Client: How does a small helical binder grip a site where oily side chains lie among lysines, arginines and an aspartate? The target is a thermonuclease family protein from Desulfovibrionaceae.

Target sequence: MDAVVMRIVDGDTIIVDIPDLPPVIGKNIGIRISGCDTPELHDKRPEMRTLAIQAKHFVTTLLQGRKIRLKNIKRGKYFRLIADVEVGESSLSTLLIDKGFARPYSGGKRNW

Starting minibinder: SVALMEEIMDLIVLILTTNDPRLKRRLRRKLMRKVRRVRREYGSFEEARKEFEAAQAAKEAAQ

Predicted complex (target, then binder):
């Protein structure tokens, strides 16, 4: 599924437009990047806030304003979707984990 | 209503994961019928979405 990246919320959450949906629905959709967890931007620990900012910056540099491909789309919390994001031949979650910006995550307790 | 927004989310996922063009068109029509109902009840879909998200966040914060 094709999407256009409009804004980066943090290292594991982005806002996209999905042209395949009617415009009233398809704008400003939140996507939780599947398979990983990044530190919170508001973590009380300064080193975790720094890592969260670095993760957000990395994703921004990589995705901002670009067309991306979403796979394995699932329903998320609130009005969000959960999806895999492809970057070249790699998944975004794999890139984030390999860079140390994220840890593997499939649900349950978050451990940073 | 919360139930109607939940149904809309389920339809969005189904539309985005369906490869059959005829089924996709039927699902889009069903989606738009529900969106029109939301717009009648709330004045706009965007306001209904905001209210839905705020209600879910408030419920989580109360736990």
């Amino acid at each position: 599924m094709d999407a256009v990246v409009m804004r980066i919320v943090d290292g594991d959450t982005i806002i996209v437009d999905i042209p395949d949906l009617p415009p009233v629905i398809g704008k400003n959709i939140g996507i939780r990047i599947s398979g990983c967890d990044t530190p919170e931007l508001h973590d009380k620990r300064p080193e975790m806030r720094t890592l969260a900012i670095q993760a957000k910056h990395f994703v921004t540099t990589l995705l901002q304003g670009r067309k991306i491909r979403l796979k394995n789309i699932k329903r998320g919390k609130y009005f969000r979707l959960i999806a895999d994001v492809e970057v070249g031949e790699s998944s975004l979650s794999t890139l984030l984990i390999d860079k140390g910006f994220a840890r593997p995550y499939s649900g349950g307790k978050r451990n940073w | 209503s919360v139930a109607l927004m939940e149904e809309i989310m389920d339809l969005i996922v189904l539309i985005l994961t369906t490869n059959d063009p005829r089924l996709k068109r039927r699902l889009r029509r069903k989606l738009m019928r529900k969106v029109r109902r939301v717009r009648r009840e709330y004045g706009s879909f965007e306001e209904a979405r905001k209210e839905f998200e705020a209600a879910q966040a408030a419920k989580e914060a109360a736990q």

Consultant: It has to cover the oily groups without stranding charges away from water. Every structure and outcome here is a computer prediction, with no binding measurements behind it. Each mutant of the binder is built on and compared with the incumbent, the best design so far.

Client: What about V13N, L16H, K24N and F45W? Val13 touches target Lys74 and Arg75, Leu16 nestles among target Met1, Ile18, Leu21 and Ile73, Lys24 pairs with target Asp20, and Phe45 covers target Val24, Ile25 and Phe79.

Consultant: Predicted binding is greatly reduced. Trp45 adds a hydrogen bond to the target backbone, but Asn13 shifts to target Ile73, His16 loses Ile18 and Leu21, and the Asp20 pairing goes. Polar groups probably suit that oily patch poorly.

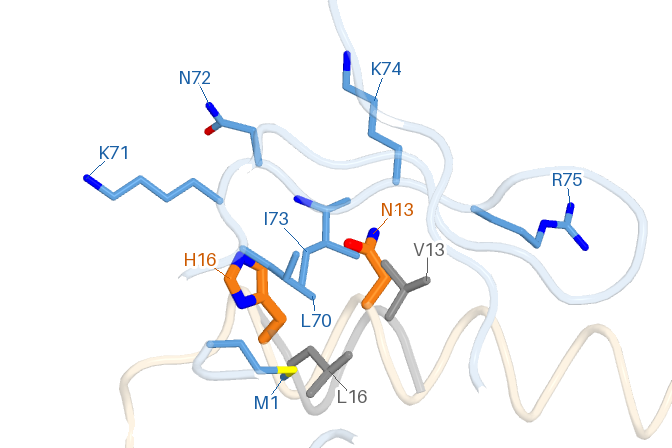
Binder mutations L16H and V13N near target Met1, Ile73, Lys74 and Arg75, with old side chains gray, new ones orange and target residues blue. These views use one predicted model apiece and draw its polar contacts as dashes; only those that persist from model to model count as bonds in the text.

Client: And E6A, L31R and E53R? Glu6 forms a salt bridge with target Arg75, while Leu31 rests on target Pro22 and Glu53 on target Phe79.

Consultant: The modelled interaction gets weaker. Ala6 hardly reaches Arg75, although Arg31 adds target Ile25 and Arg53 bonds to the backbone of target Tyr78. Removing acids and adding arginines may be costly against so positive a surface.

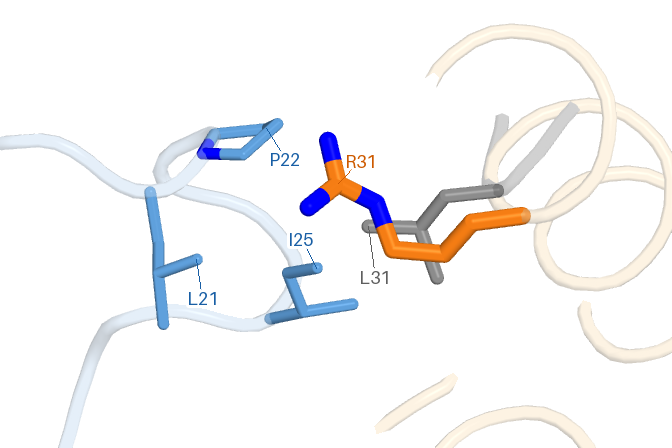
L31R beside target Leu21, Pro22 and Ile25.

Client: Suppose two leucines become their isomer, L16I and L31I? Leu16 occupies the oily patch, and Leu31 meets target Pro22.

Consultant: That pair is computed to be unfavorable. Ile16 loses target Ile18, and Ile31 trades Pro22 for target Ile25. Isoleucine branches closer to the backbone, so shape may matter as well as oiliness.

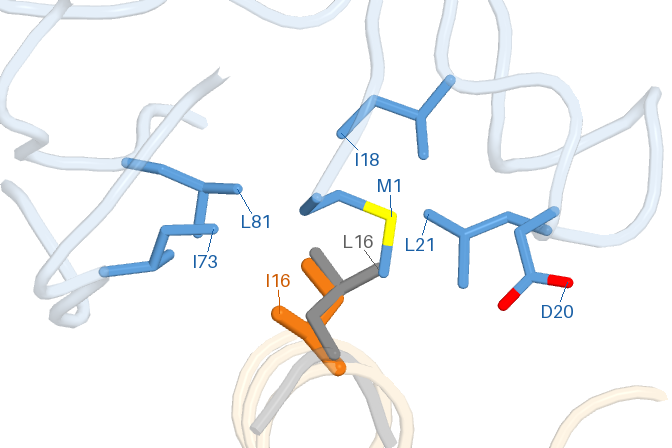
L16I with target Met1, Ile18, Leu21 and Ile73.

Client: What of E6Q, L16V, R28Y and F52A? Besides Glu6 on target Arg75 and Leu16 in its patch, this involves Arg28, which binds the side chain and backbone of target Asp20, and Phe52, against target Tyr78 and Phe79.

Consultant: This is expected to reduce affinity sharply. Neither Gln6 nor Tyr28 can keep its salt bridge, Val16 falls short of target Ile18 and Leu21, and Ala52 loses Tyr78. Charge pairing and packing suffer together, so the blame cannot be divided.

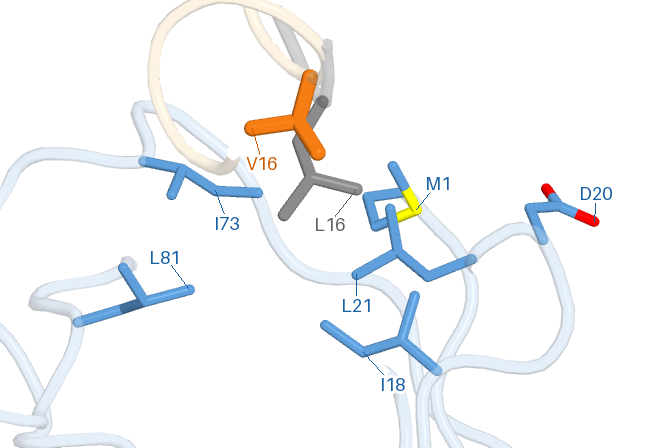
L16V with target Met1, Ile18, Leu21 and Ile73.

Client: How about L16A, F45L and Q56Y? Leu16 fills the patch, Phe45 spans target Val24, Ile25 and Phe79, and Gln56 touches target Tyr78.

Consultant: The set is predicted to be deleterious. Tyr56 adds target Lys77, but Ala16 keeps only target Met1 and Ile73, and Leu45 loses Phe79. The smaller side chains likely leave hydrophobic surface uncovered.

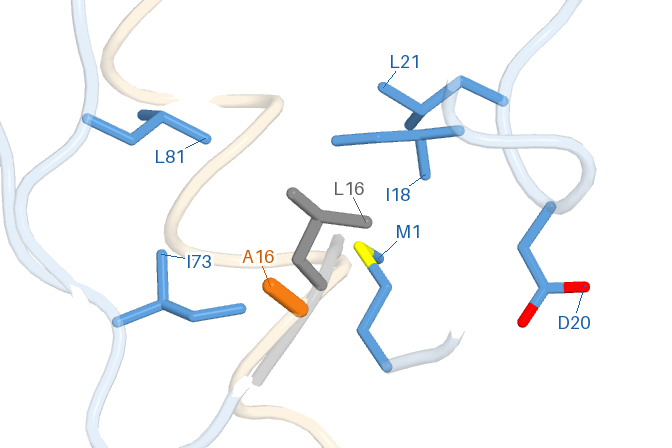
L16A with target Met1, Ile18, Leu21 and Ile73.

Client: Consider D10I, L16M, V35L and E60I. Asp10 pairs with target Arg75, Leu16 sits in the patch, Val35 touches target Val24 and Ile25, and Glu60 binds target Lys77 and Tyr78.

Consultant: Predicted binding is reduced. Met16 keeps leucine's partners and adds target Leu81, yet Leu35 loses Val24 and neither isoleucine can form a salt bridge. The lost charge pairs plausibly outweigh any extra packing.

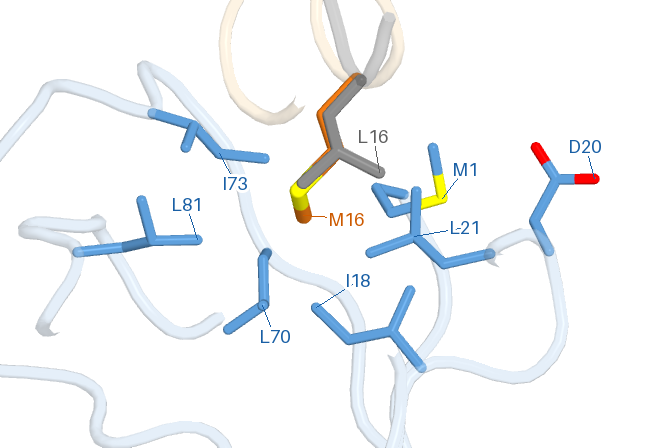
L16M with target Met1, Ile18, Leu21, Ile73 and Leu81.

Client: What happens with E6D, M9L, F52Y and Q56K? Glu6 pairs with target Arg75, Met9 lies on Arg75 and target Phe79, Phe52 meets Phe79 and target Tyr78, and Gln56 touches Tyr78.

Consultant: The modelled interaction gets stronger, and this becomes the incumbent. Asp6 and Leu9 preserve the old contacts, while Tyr52 keeps its aromatic packing and adds a hydrogen bond to Arg75. That bond may help, though no mutation is isolated, and Lys56 brings a like charge near Arg75.

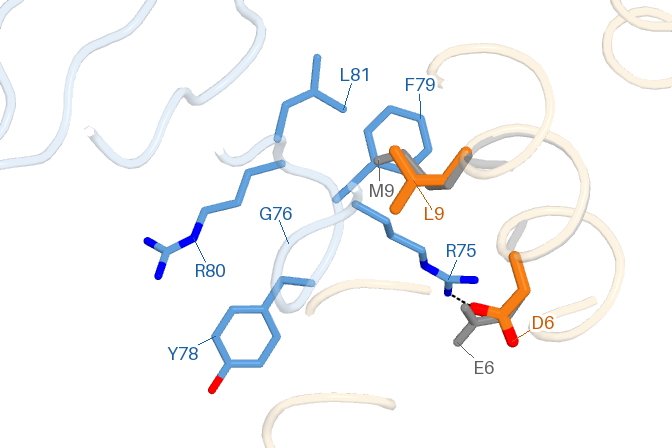
M9L and E6D near target Arg75, Phe79 and Leu81.

Client: And M5E, R28E and L31R? Met5 leans on target Phe79, Arg28 holds target Asp20, and Leu31 now touches target Ile25.

Consultant: They are computed to be highly unfavorable. The binder has no reliable placement, so new contacts cannot be read. Presumably Glu28 would repel Asp20, while the other mutations put charges against oily surface.

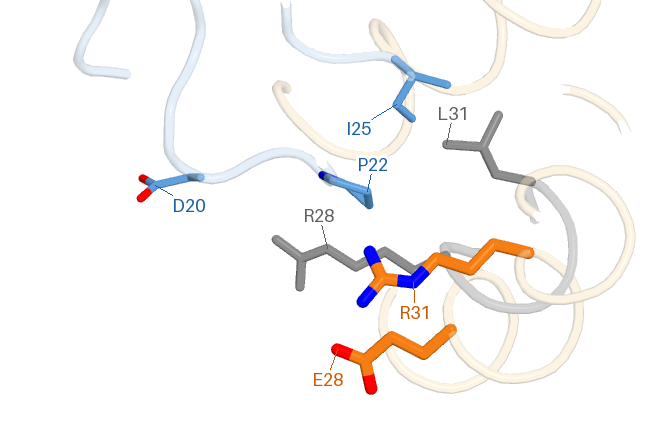
L31R and R28E with target Asp20, Pro22 and Ile25.

Client: What about D6R, L16M, F45H and K56R? Asp6 pairs with target Arg75, Leu16 fills the patch, Phe45 covers target Val24, Ile25 and Phe79, and Lys56 lies on target Tyr78.

Consultant: The modelled interaction gets much weaker. Arg6 faces the like-charged Arg75, and binder Tyr52 loses its bond there. Met16 swaps target Leu21 for Leu81, and His45 loses Phe79. New backbone hydrogen bonds from His45 and Arg56 apparently cannot compensate.

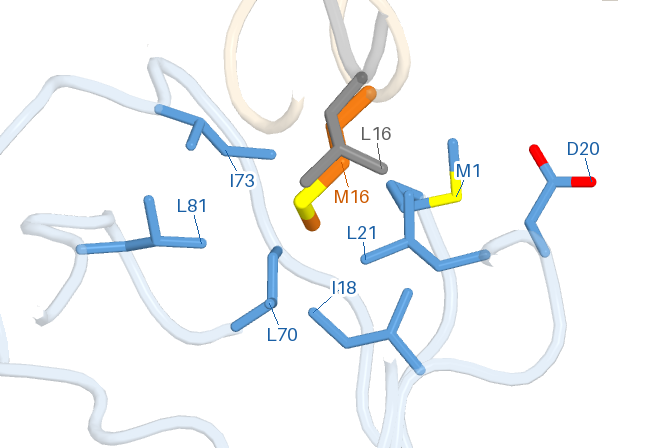
L16M with target Met1, Ile18, Leu21, Ile73 and Leu81.

Client: How do N19K and K59Q fare? Neither Asn19, in a loop, nor Lys59, in the third helix, has a lasting target contact.

Consultant: They are predicted to be about neutral, and the incumbent stays. The replacements also make no steady contact, which probably explains the indifference.

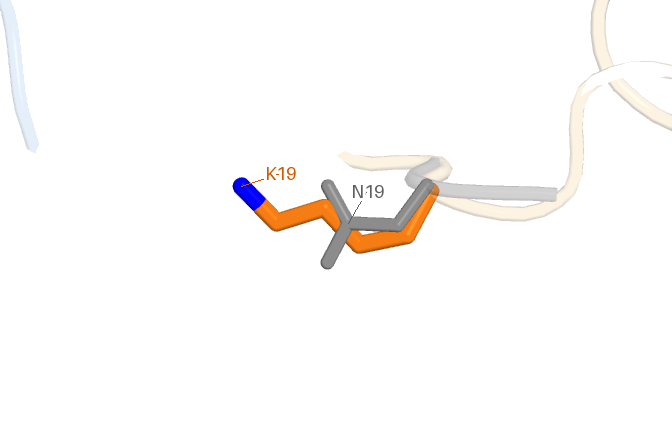
N19K, with no target residue close enough to draw.

Client: And M5S with I12G? Both lie in the first helix, Met5 against target Phe79 and Ile12 across target Leu21, Ile25 and Phe79.

Consultant: Expect a large reduction in predicted affinity. Ser5 only grazes Phe79, and Gly12 scarcely reaches Leu21. This likely hollows out the hydrophobic center, and glycine can also destabilize a helix.

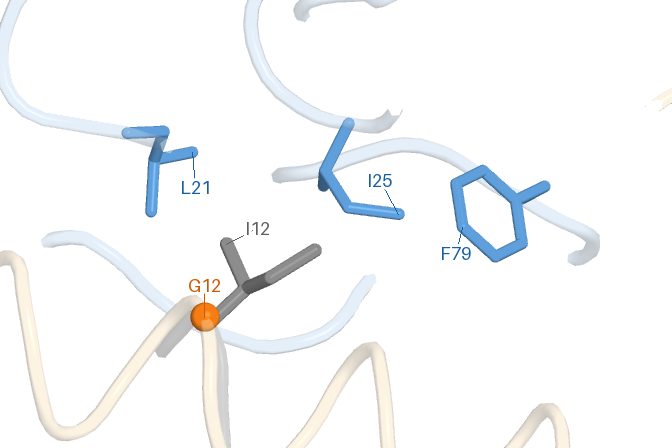
I12G with target Leu21, Ile25 and Phe79.

Client: What about V35A and R39M in the second helix? Val35 touches target Val24 and Ile25, while Arg39 has no steady partner.

Consultant: Predicted binding is improved, so both are carried forward. Ala35 keeps Ile25, Met39 brushes Val24, and binder Leu31 regains target Pro22. A smaller residue and an uncharged neighbor may let the helix settle better, but these modest contact changes do not fully explain it.

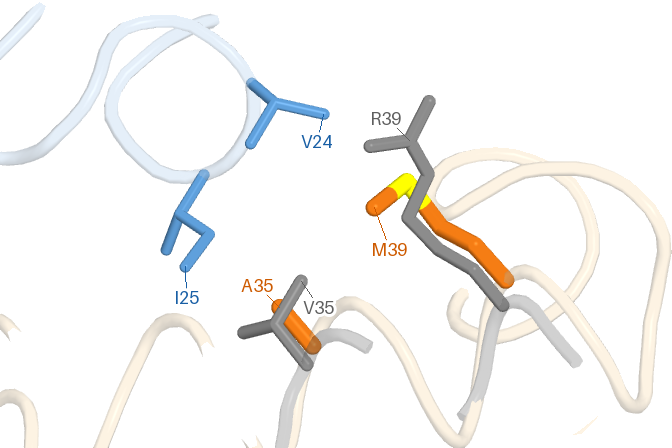
V35A and R39M beside target Val24 and Ile25.

Client: Suppose we reverse charges with R49D and E60K? Arg49 bonds to the backbone of target Lys27 and Asn28 and lies on target Phe79; Glu60 binds target Lys77 and Tyr78.

Consultant: That is predicted to be strongly deleterious. Asp49 is barely in reach of Phe79, and Lys60 has no steady partner. Aspartate is short and cannot donate hydrogen bonds to backbone carbonyls, while lysine would be expected to repel Lys77.

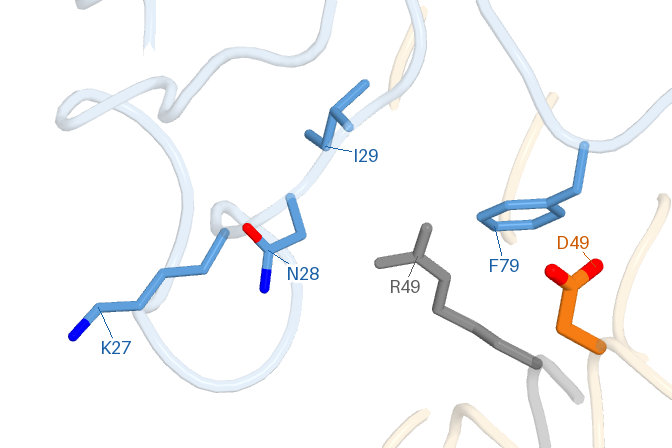
R49D with target Lys27, Asn28 and Phe79.

Client: What of V13L, A35L and F45W? Val13 touches target Lys74 and Arg75, Ala35 meets target Ile25, and Phe45 covers target Val24, Ile25 and Phe79.

Consultant: The added bulk is computed to be unfavorable. Leu13 trades Arg75 for target Ile73, Leu35 gains no partner, and Trp45 again bonds to the Val24 backbone. Binder Ile8 and Ile12 lose target Phe79 and Leu81 respectively, suggesting that larger groups disturb the first helix's seating.

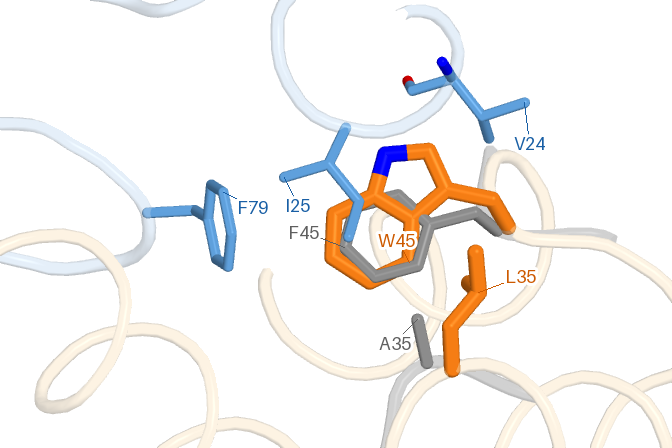
F45W and A35L with target Val24, Ile25 and Phe79.

Client: And V38A, R49K and E53D? Val38 has no steady target contact, Arg49 holds the backbone of target Lys27 and Asn28 and touches target Phe79, and Glu53 now lies on target Tyr78 and Phe79, bonding to the latter's backbone.

Consultant: These are expected to enhance affinity, giving a new incumbent. Ala38 stays clear of the target, Lys49 retains Asn28 and Phe79, and Asp53 keeps its backbone bond. Binder Glu46 gains a hydrogen bond to Asn28. Shorter side chains may fit this edge better, though contacts are lost too and the cause is uncertain.

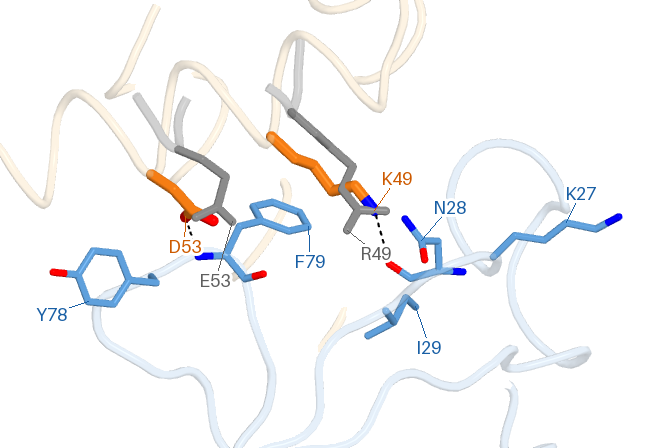
R49K and E53D with target Lys27, Asn28, Tyr78 and Phe79.

Client: How about L31F, M32Q and A35L? Leu31 and Ala35 touch target Ile25, and Met32 covers target Pro22 and Val24.

Consultant: Here the modelled interaction gets weaker. Phe31 stays on Ile25 and Leu35 moves to Val24, but Gln32 loses steady contact. Binder Lys24 and Arg28 both lose their salt bridges to target Asp20, so the second helix may be displaced.

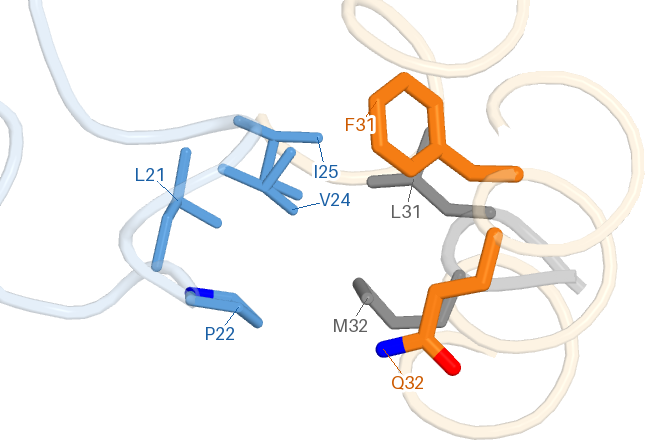
L31F and M32Q with target Pro22, Val24 and Ile25.

Client: What do L9D, D53E and K56Q do? Leu9 lies on target Arg75 and Phe79, Asp53 bonds to the Phe79 backbone, and both Asp53 and Lys56 touch target Tyr78.

Consultant: Predicted binding is heavily reduced. Asp9 gains an Arg75 salt bridge and a bond to the Phe79 backbone, and Gln56 removes a like charge. However, Glu53 loses its backbone bond, and binder Glu46 and Lys49 release target Asn28. Glu53 and Gln56 both occur in the starting design, so suspicion falls on Asp9: burying a charge beside Phe79 may cost more than its new bonds repay.

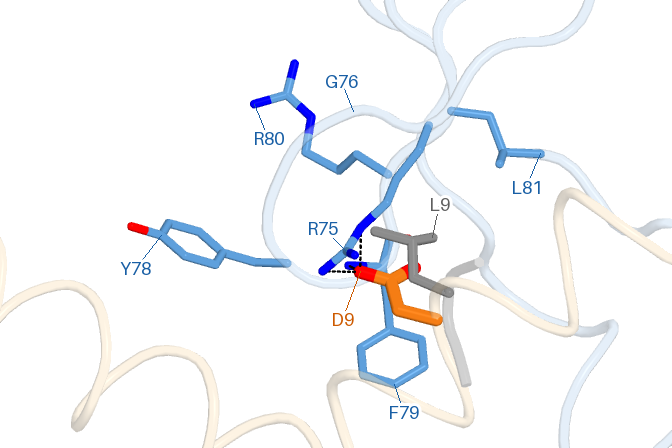
L9D with target Arg75, Phe79 and Leu81.

Client: Which design is best overall?

Consultant: The one carrying E6D, M9L, V35A, V38A, R39M, R49K, F52Y, E53D and Q56K. Its predicted binding is greatly improved over the start, and its modelled interface is confident.

Final sequence: SVALMDEILDLIVLILTTNDPRLKRRLRRKLMRKARRAMREYGSFEEAKKEYDAAKAAKEAAQ

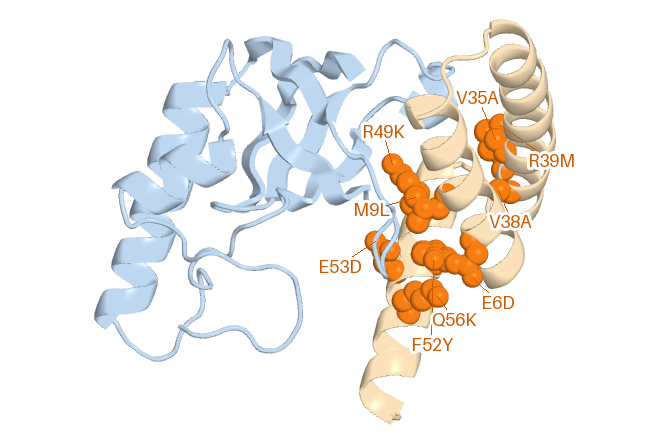
The whole final complex, with the target pale blue, the binder pale orange and side chains that differ from the start as orange spheres.

Client: So what does this target want?

Consultant: The predictions favor a well-fitted hydrophobic center, with the caution that mutations come in groups. Binder Met5, Ile8, Leu9, Ile12 and Phe45 surround target Phe79, while Leu16 fills the patch by target Ile18 and Leu21; no mutant replacing Leu16 comes out ahead. Against target Pro22, Val24 and Ile25, they favor nonpolar residues at binder positions 31, 32 and 39, and a small one at 35.

Around that center, they favor acids at binder positions 6 and 10 for target Arg75 and at 60 for target Lys77, with bases at 24 and 28 for target Asp20. Binder Tyr52 offers both a ring and a hydroxyl, while Lys49 and Asp53 bond to the target backbone. They disfavor reversing these charges, shrinking or charging the central side chains, and adding bulk at positions 35 and 45, even when a new hydrogen bond comes with it.